The target is a winged helix-turn-helix transcriptional regulator from Streptomyces: MTRSRAGDPDVCGVTAAVAVIDGKWKTALLWLLEAGPRRPGELRRELPGLSEKVLTATLREMAGDGLVEREVFDVLPLKTVYSLTPFGRELSEALAPLADWGHRRLEVLAAARRSS

The starting design is an 85-residue minibinder: PIEVEIFGEDGRRRRERLPGEAILQAMVDALALLSEQPGSRVRVRADAADAKEATRNARPLAQFGIRVDVEYLPDGSVVVDLRKQ

Here is the predicted structure of the unmutated complex.
Amino acid sequence: MTRSRAGDPDVCGVTAAVAVIDGKWKTALLWLLEAGPRRPGELRRELPGLSEKVLTATLREMAGDGLVEREVFDVLPLKTVYSLTPFGRELSEALAPLADWGHRRLEVLAAARRSS
Amino acid sequence: PIEVEIFGEDGRRRRERLPGEAILQAMVDALALLSEQPGSRVRVRADAADAKEATRNARPLAQFGIRVDVEYLPDGSVVVDLRKQ
Repeated sequence: MTRSRAGDPDVCGVTAAVAVIDGKWKTALLWLLEAGPRRPGELRRELPGLSEKVLTATLREMAGDGLVEREVFDVLPLKTVYSLTPFGRELSEALAPLADWGHRRLEVLAAARRSS
Repeated sequence: PIEVEIFGEDGRRRRERLPGEAILQAMVDALALLSEQPGSRVRVRADAADAKEATRNARPLAQFGIRVDVEYLPDGSVVVDLRKQ
């Protein structure tokens, strides 16, 4: 099913994809969730500086974009778990070659700093 | 398959063989360990069949402050060394 972004027919696919992952935390969260379902506390533990408020807002945005889904287990205490949707996994796979390019760019920057 | 070796801060060493399907989980587990015990090191060796997957899933650790050193061997396998920066 389409999300609010899918209702903008004039947006370039690259621009749409960048908008979905734009932000400090979304690519890191995608990576953590690739390994399997995670509770919010587990995600925060791995991302120092990520507040509960910001994490909650970020996960809601990602859910709204169809990338993650939330499941609440009726146990004591109540347990909320996030996982990637199939669509979210497709995005993670699509990011791999972009990540490779980005890592090469970082090497170029590191080399420039050493010569200055 | 992969082999994960952990060099603990306290001198404890643990080695575990895992199927290739466990590569991503192994990298997440390494992140958790290195976050809690920053003096530790983790080494992952992957057979040729799993080398690309191991490399792909190790590189994101850099965004969490982990130094990722990737060394390919002549037989196509890879050794990935992980440590907190």

The site is mostly helical. Binder helix 1 lies against target W31, E34, A35 and E46. Binder helix 2 also meets W31, along with target T27, A28, L32 and the loop residue L47, and reaches across to target A96 and H103. All structures and outcomes here are computed, reflecting how good an interface is predicted to be rather than any experiment. Each variant makes substitutions in the best binder so far, the incumbent, and is compared with it.

## Variant 1: positions 24 and 56

L to A at position 24, with R to A at position 56, scores below the starting design. Binder L24 on helix 1 covers target W31, E34 and A35, while R56 on helix 2 rests against target A96. Alanine probably falls short of these surfaces, and the variant cannot be placed reliably. Either truncation could be responsible, and neither is kept.

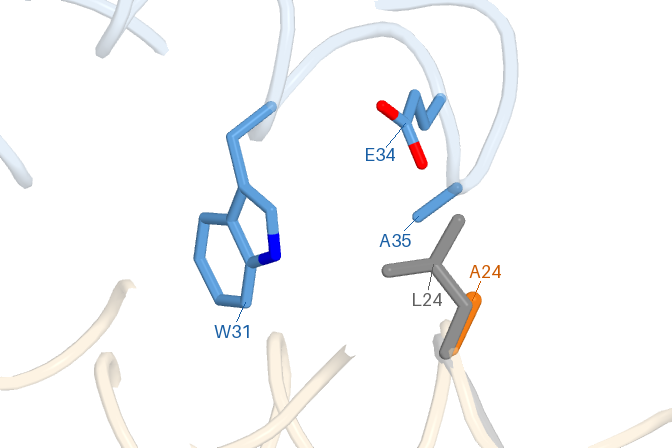
L to A at position 24, overlaid on the earlier pose near target W31, E34 and A35, with the old side chain gray, the new orange and target residues blue. In every panel, a dashed line is a polar contact in that particular model; a bond that most other predictions lack is treated as absent in the text.

## Variant 2: positions 25 and 31

Q to E at position 25 and L to A at position 31 are together predicted to impair binding. On helix 1, binder Q25 only grazes target A35 and R38, whereas L31 leans on target E46. No dependable binding mode emerges, perhaps because of the lost leucine packing or the added negative charge. The starting design stays.

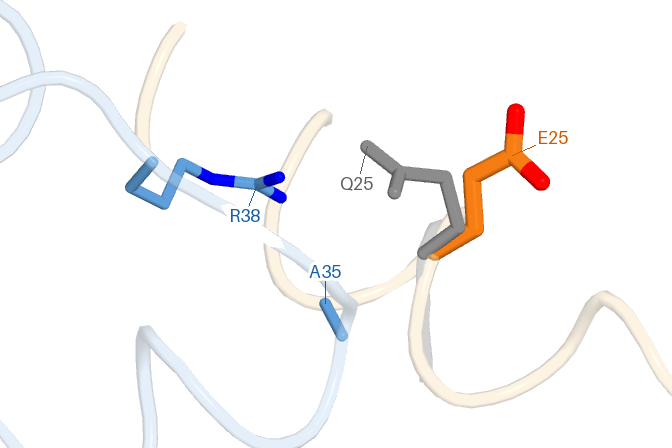
Q to E at position 25, overlaid on the earlier pose beside target A35 and R38.

## Variant 3: position 35

S to N at position 35 is predicted to be beneficial. Both serine and asparagine hydrogen-bond from helix 1 to target E46, so the contacts alone do not explain the gain. The longer amide may meet the carboxylate at a more comfortable distance. Binder N35 is carried forward.

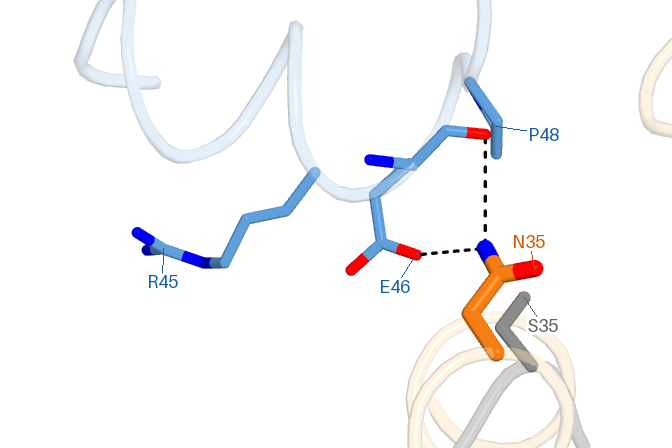
S to N at position 35, with target R45, E46 and P48.

## Variant 4: positions 27, 60 and 64

Combining M to F at position 27, P to K at position 60 and F to N at position 64 scores far below the incumbent. All the original residues touch target W31, and binder F64 also contacts target A28, L32 and L47. Bringing a charge and an amide to this nonpolar patch is plausibly costly, but the variant's placement is too uncertain to tell. It is discarded.

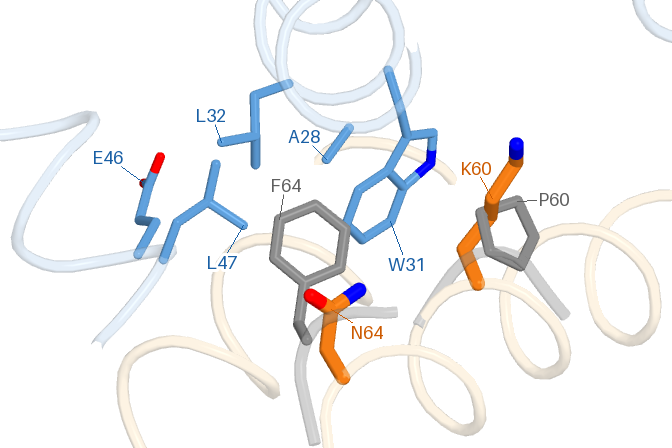
F to N at position 64 and P to K at position 60, with target A28, W31, L32 and L47.

## Variant 5: positions 57 and 60

N to K at position 57, paired with P to F at position 60, is predicted to improve binding. Where binder N57 merely brushes target W31, lysine makes a backbone hydrogen bond with it and a salt bridge to target E34. Binder F60 keeps proline's contact with the tryptophan and extends to target A99, while binder R56 picks up target D100. Charge pairing and wider nonpolar coverage could both contribute, and both helix 2 substitutions are kept.

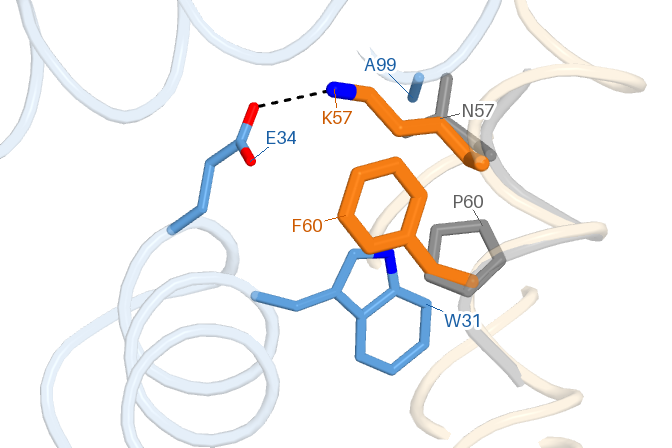
N to K at position 57 and P to F at position 60, with target W31, E34 and A99.

## Variant 6: positions 25 and 27

Q to I at position 25 and M to L at position 27 are predicted to be neutral as a pair. Leucine takes over methionine's contact with target W31, and isoleucine skims target A35 while losing glutamine's faint touch on target R38. The helix 1 packing seems much the same, and the incumbent stands.

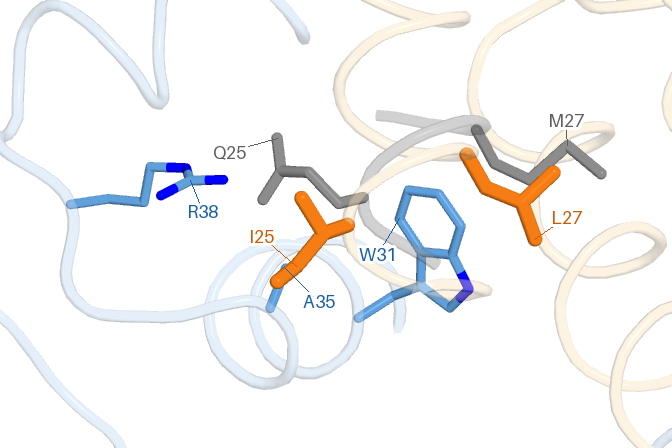
M to L at position 27 and Q to I at position 25, with target W31, A35 and R38.

## Variant 7: positions 24, 35, 59 and 61

This variant makes L to W at position 24, N to A at position 35, R to N at position 59 and L to F at position 61. It is predicted to be strongly deleterious and is dropped, lacking a convincing docked arrangement. Both leucines touch target W31, where larger rings may crowd. Alanine cannot keep the hydrogen bond to target E46, and replacing binder R59 removes a side chain that hydrogen-bonds to target H103 and pairs with target E107.

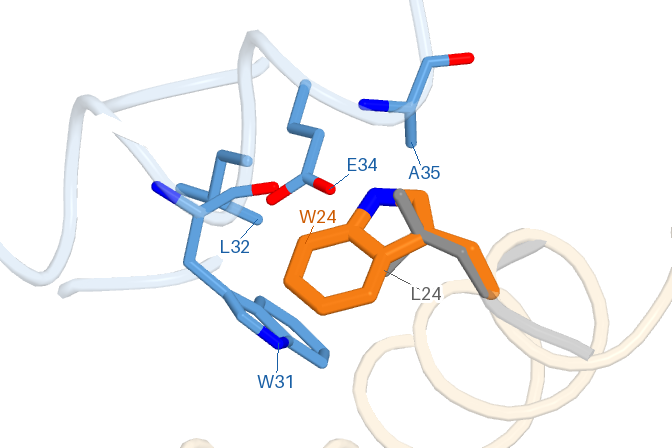
L to W at position 24, overlaid on the earlier pose near target W31, L32, E34 and A35.

## Variant 8: positions 23, 31, 32 and 35

I to A at position 23, L to K at position 31, A to P at position 32 and N to A at position 35 together score far below the incumbent, which remains. Binder I23 has no lasting target contact, but L31, N35 and, marginally, A32 meet target E46. Lysine might seem suited to that glutamate, yet no reliable complex is predicted. Proline may distort helix 1, and the asparagine's hydrogen bond is forfeited too.

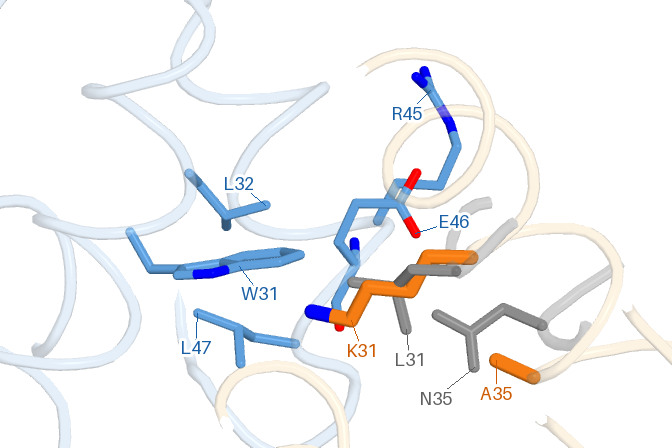
L to K at position 31 and N to A at position 35, overlaid on the earlier pose near target W31, R45 and E46.

## Variant 9: positions 22, 24 and 61

With A to E at position 22, L to I at position 24 and L to M at position 61, the design scores above the incumbent and replaces it. Loop position 22 makes no persistent target contact either way. Binder I24 still covers target W31, E34 and A35, and M61 still meets the tryptophan, while binder R59 loses its salt bridge to target E107. The contacts do not explain the gain, though a subtly better fit is possible.

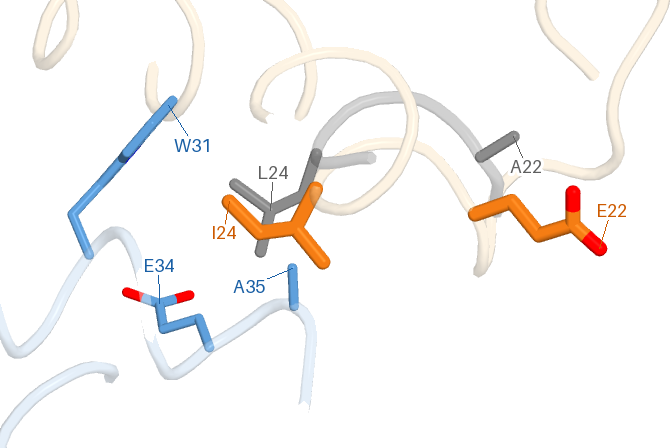
L to I at position 24 and A to E at position 22, with target W31, E34 and A35.

## Variant 10: positions 27, 28, 31 and 64

M to Y at position 27, V to Y at position 28, L to K at position 31 and F to L at position 64 are jointly predicted to impair binding severely. Binder M27, V28 and F64 gather around target W31, and L31 lies against target E46. The tyrosines may overfill this region while leucine underfills the phenylalanine's place and lysine adds charge. Without a trustworthy placement, these remain guesses. None is retained.

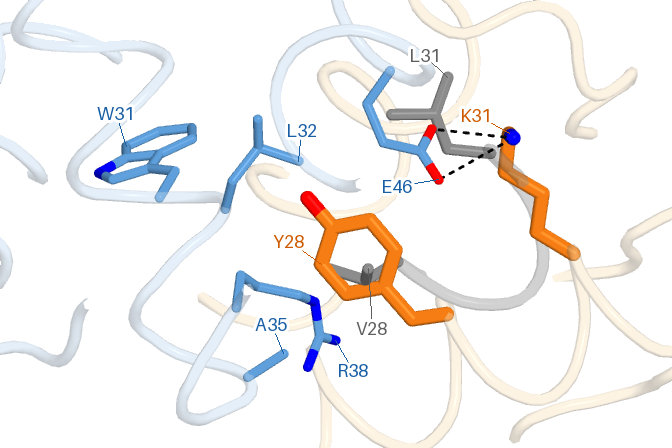
V to Y at position 28 and L to K at position 31, with target W31, L32, A35 and E46.

## Variant 11: position 27

M to V at position 27 is predicted to be deleterious. Valine still touches target W31, and binder L31 now reaches that ring too, so no lost contact accounts for the result. A short, beta-branched side chain may fill the space less well or suit helix 1 less than methionine or leucine does. Methionine stays.

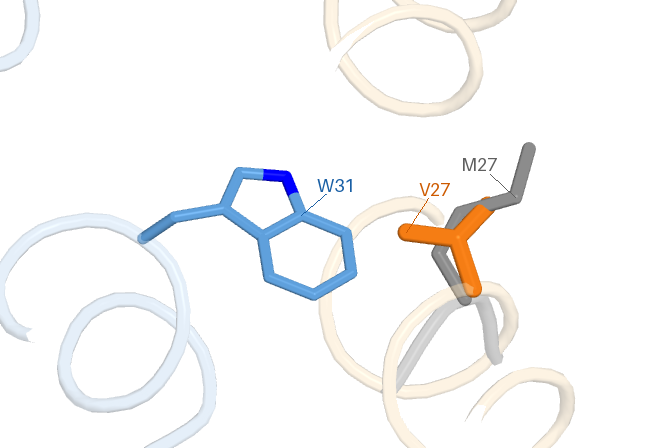
M to V at position 27, beside target W31.

## Variant 12: positions 25 and 59

Q to I at position 25, with R to F at position 59, scores about level with the incumbent and is not adopted. Isoleucine settles against target A35, which glutamine only grazes. Phenylalanine preserves arginine's packing against target H103 but gives up the hydrogen bond. Either both changes matter little or they offset each other.

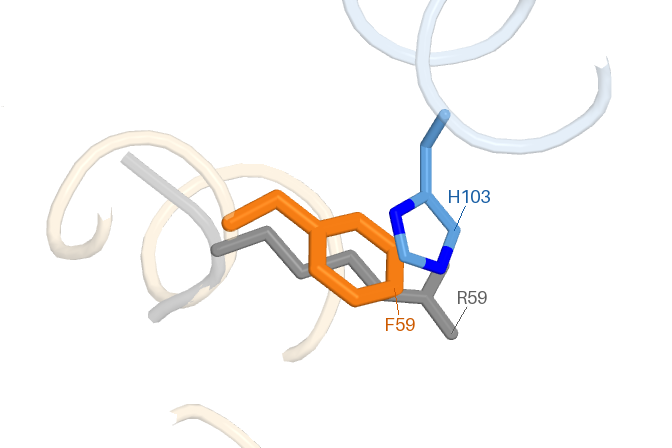
R to F at position 59, beside target H103.

## Variant 13: positions 56 and 59

R to L at position 56 and R to S at position 59 together score below the incumbent. Serine maintains both the hydrogen bond and the packing with target H103. Leucine touches target A96 and A99 but loses the salt bridge that binder R56 now makes with target D100. That charge pair is the likelier cause, although it is not tested alone. Both arginines stay.

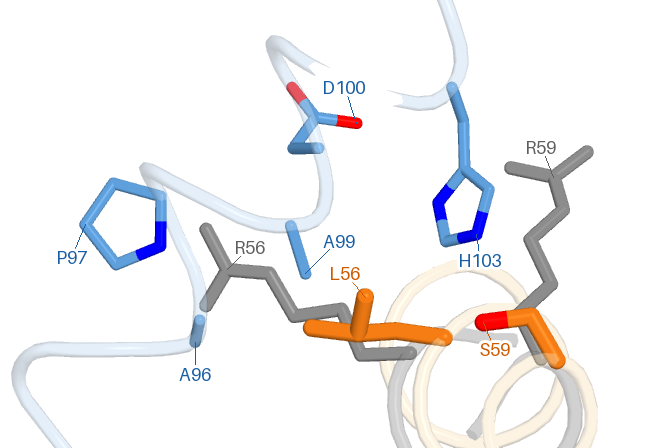
R to L at position 56 and R to S at position 59, with target A96, A99, D100 and H103.

## Variant 14: positions 24, 60 and 64

The set of I to Y at position 24, F to I at position 60 and F to W at position 64 is predicted to be strongly deleterious. The original residues all border target W31, and the variant finds no well-defined position on the target. Larger rings at 24 and 64 may clash, while isoleucine may not span target W31 and A99 as phenylalanine does. The incumbent holds.

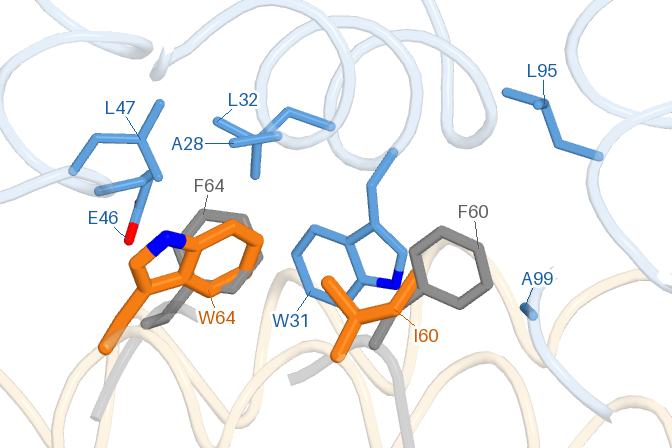
F to W at position 64 and F to I at position 60, with target A28, W31, L32, L47 and A99.

## Variant 15: position 35

N to T at position 35 is predicted to be neutral, so asparagine remains. Threonine's hydroxyl preserves the hydrogen bond to target E46. Since threonine is as short as serine, reach alone is unlikely to explain asparagine's earlier advantage; local shape may matter as well.

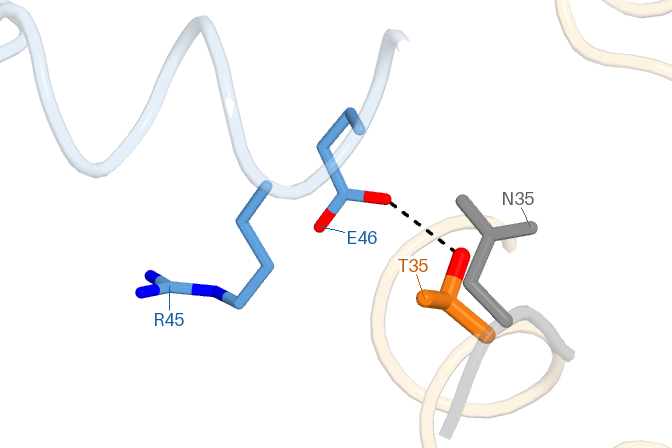
N to T at position 35, with target R45 and E46.

## Variant 16: positions 32, 57 and 63

A to G at position 32, K to W at position 57 and Q to V at position 63 score far below the incumbent in combination and are set aside. Tryptophan cannot reproduce lysine's salt bridge to target E34, nor valine glutamine's hydrogen bond to target T27. Glycine may also loosen helix 1 near target E46. The modelled complex is too uncertain to separate these effects.

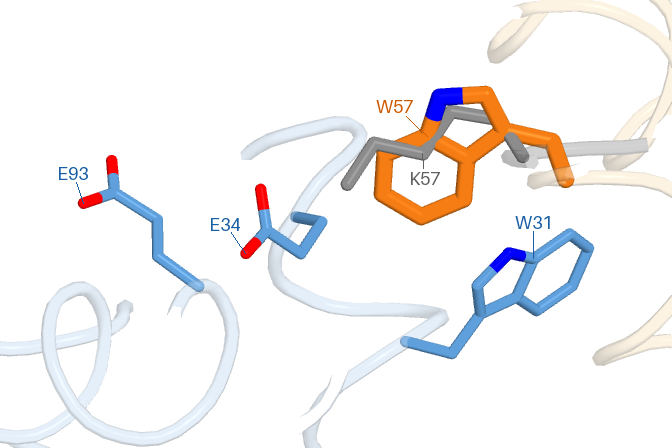
K to W at position 57, with target W31, E34 and E93.

## Variant 17: positions 25, 27, 63 and 78

Q to I at position 25, M to L at position 27, Q to N at position 63 and V to A at position 78 are together predicted to improve binding, and all are kept. Binder I25 rests on target A35, and L27 on target W31. The shorter N63 gives up target T27 and A28, and binder F60 takes them over, leaving target A99 to binder R56. Position 78, on a strand, has no stable target contact before or after. The first two substitutions are neutral in variant 6, which hints that the repacking near position 63 matters, but no substitution is isolated.

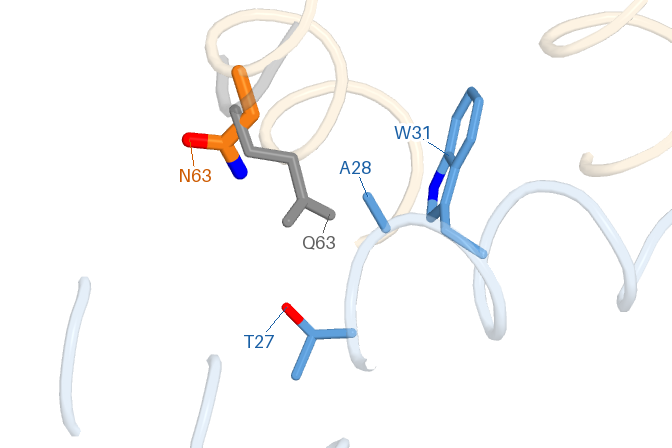
Q to N at position 63, with target T27, A28 and W31.

## The resulting design

Variant 17 is the overall best, scoring far above the start with a confidently predicted interface: PIEVEIFGEDGRRRRERLPGEEIIIALVDALALLNEQPGSRVRVRADAADAKEATRKARFMANFGIRVDVEYLPDGSAVVDLRKQ

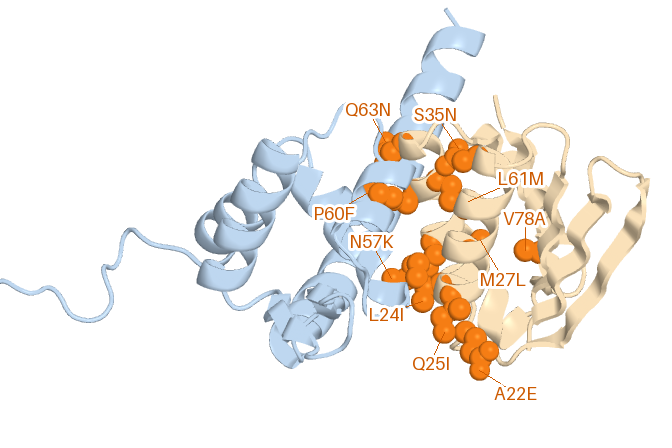
The whole final complex, with the target pale blue, the binder pale orange and side chains that differ from the start as orange spheres.

The predictions favor a closely fitted nonpolar surround for target W31 and its neighbors. Binder helix 1 supplies aliphatic side chains, I24, L27 and V28, flanked by I25 and L31. Helix 2 supplies F60, M61 and F64, the last reaching target L32 and L47. At binder position 27, methionine and leucine both appear suitable, and valine less so.

Around that core, they favor partners for the target's acidic residues: asparagine or threonine at binder position 35 for E46, lysine at 57 for E34, and arginine at 56, joined by lysine at 52, for D100. Binder positions 25 and 59 look more permissive, and the hydrogen bond from position 63 seems dispensable when F60 covers that surface.

The predictions disfavor variants that crowd the core with tyrosine or tryptophan, trim its leucines to alanine, put lysine or asparagine in place of its nonpolar residues, remove the acidic residues' partners, or introduce proline or glycine into helix 1. These changes are tested only in combination, so each is a caution rather than an established rule.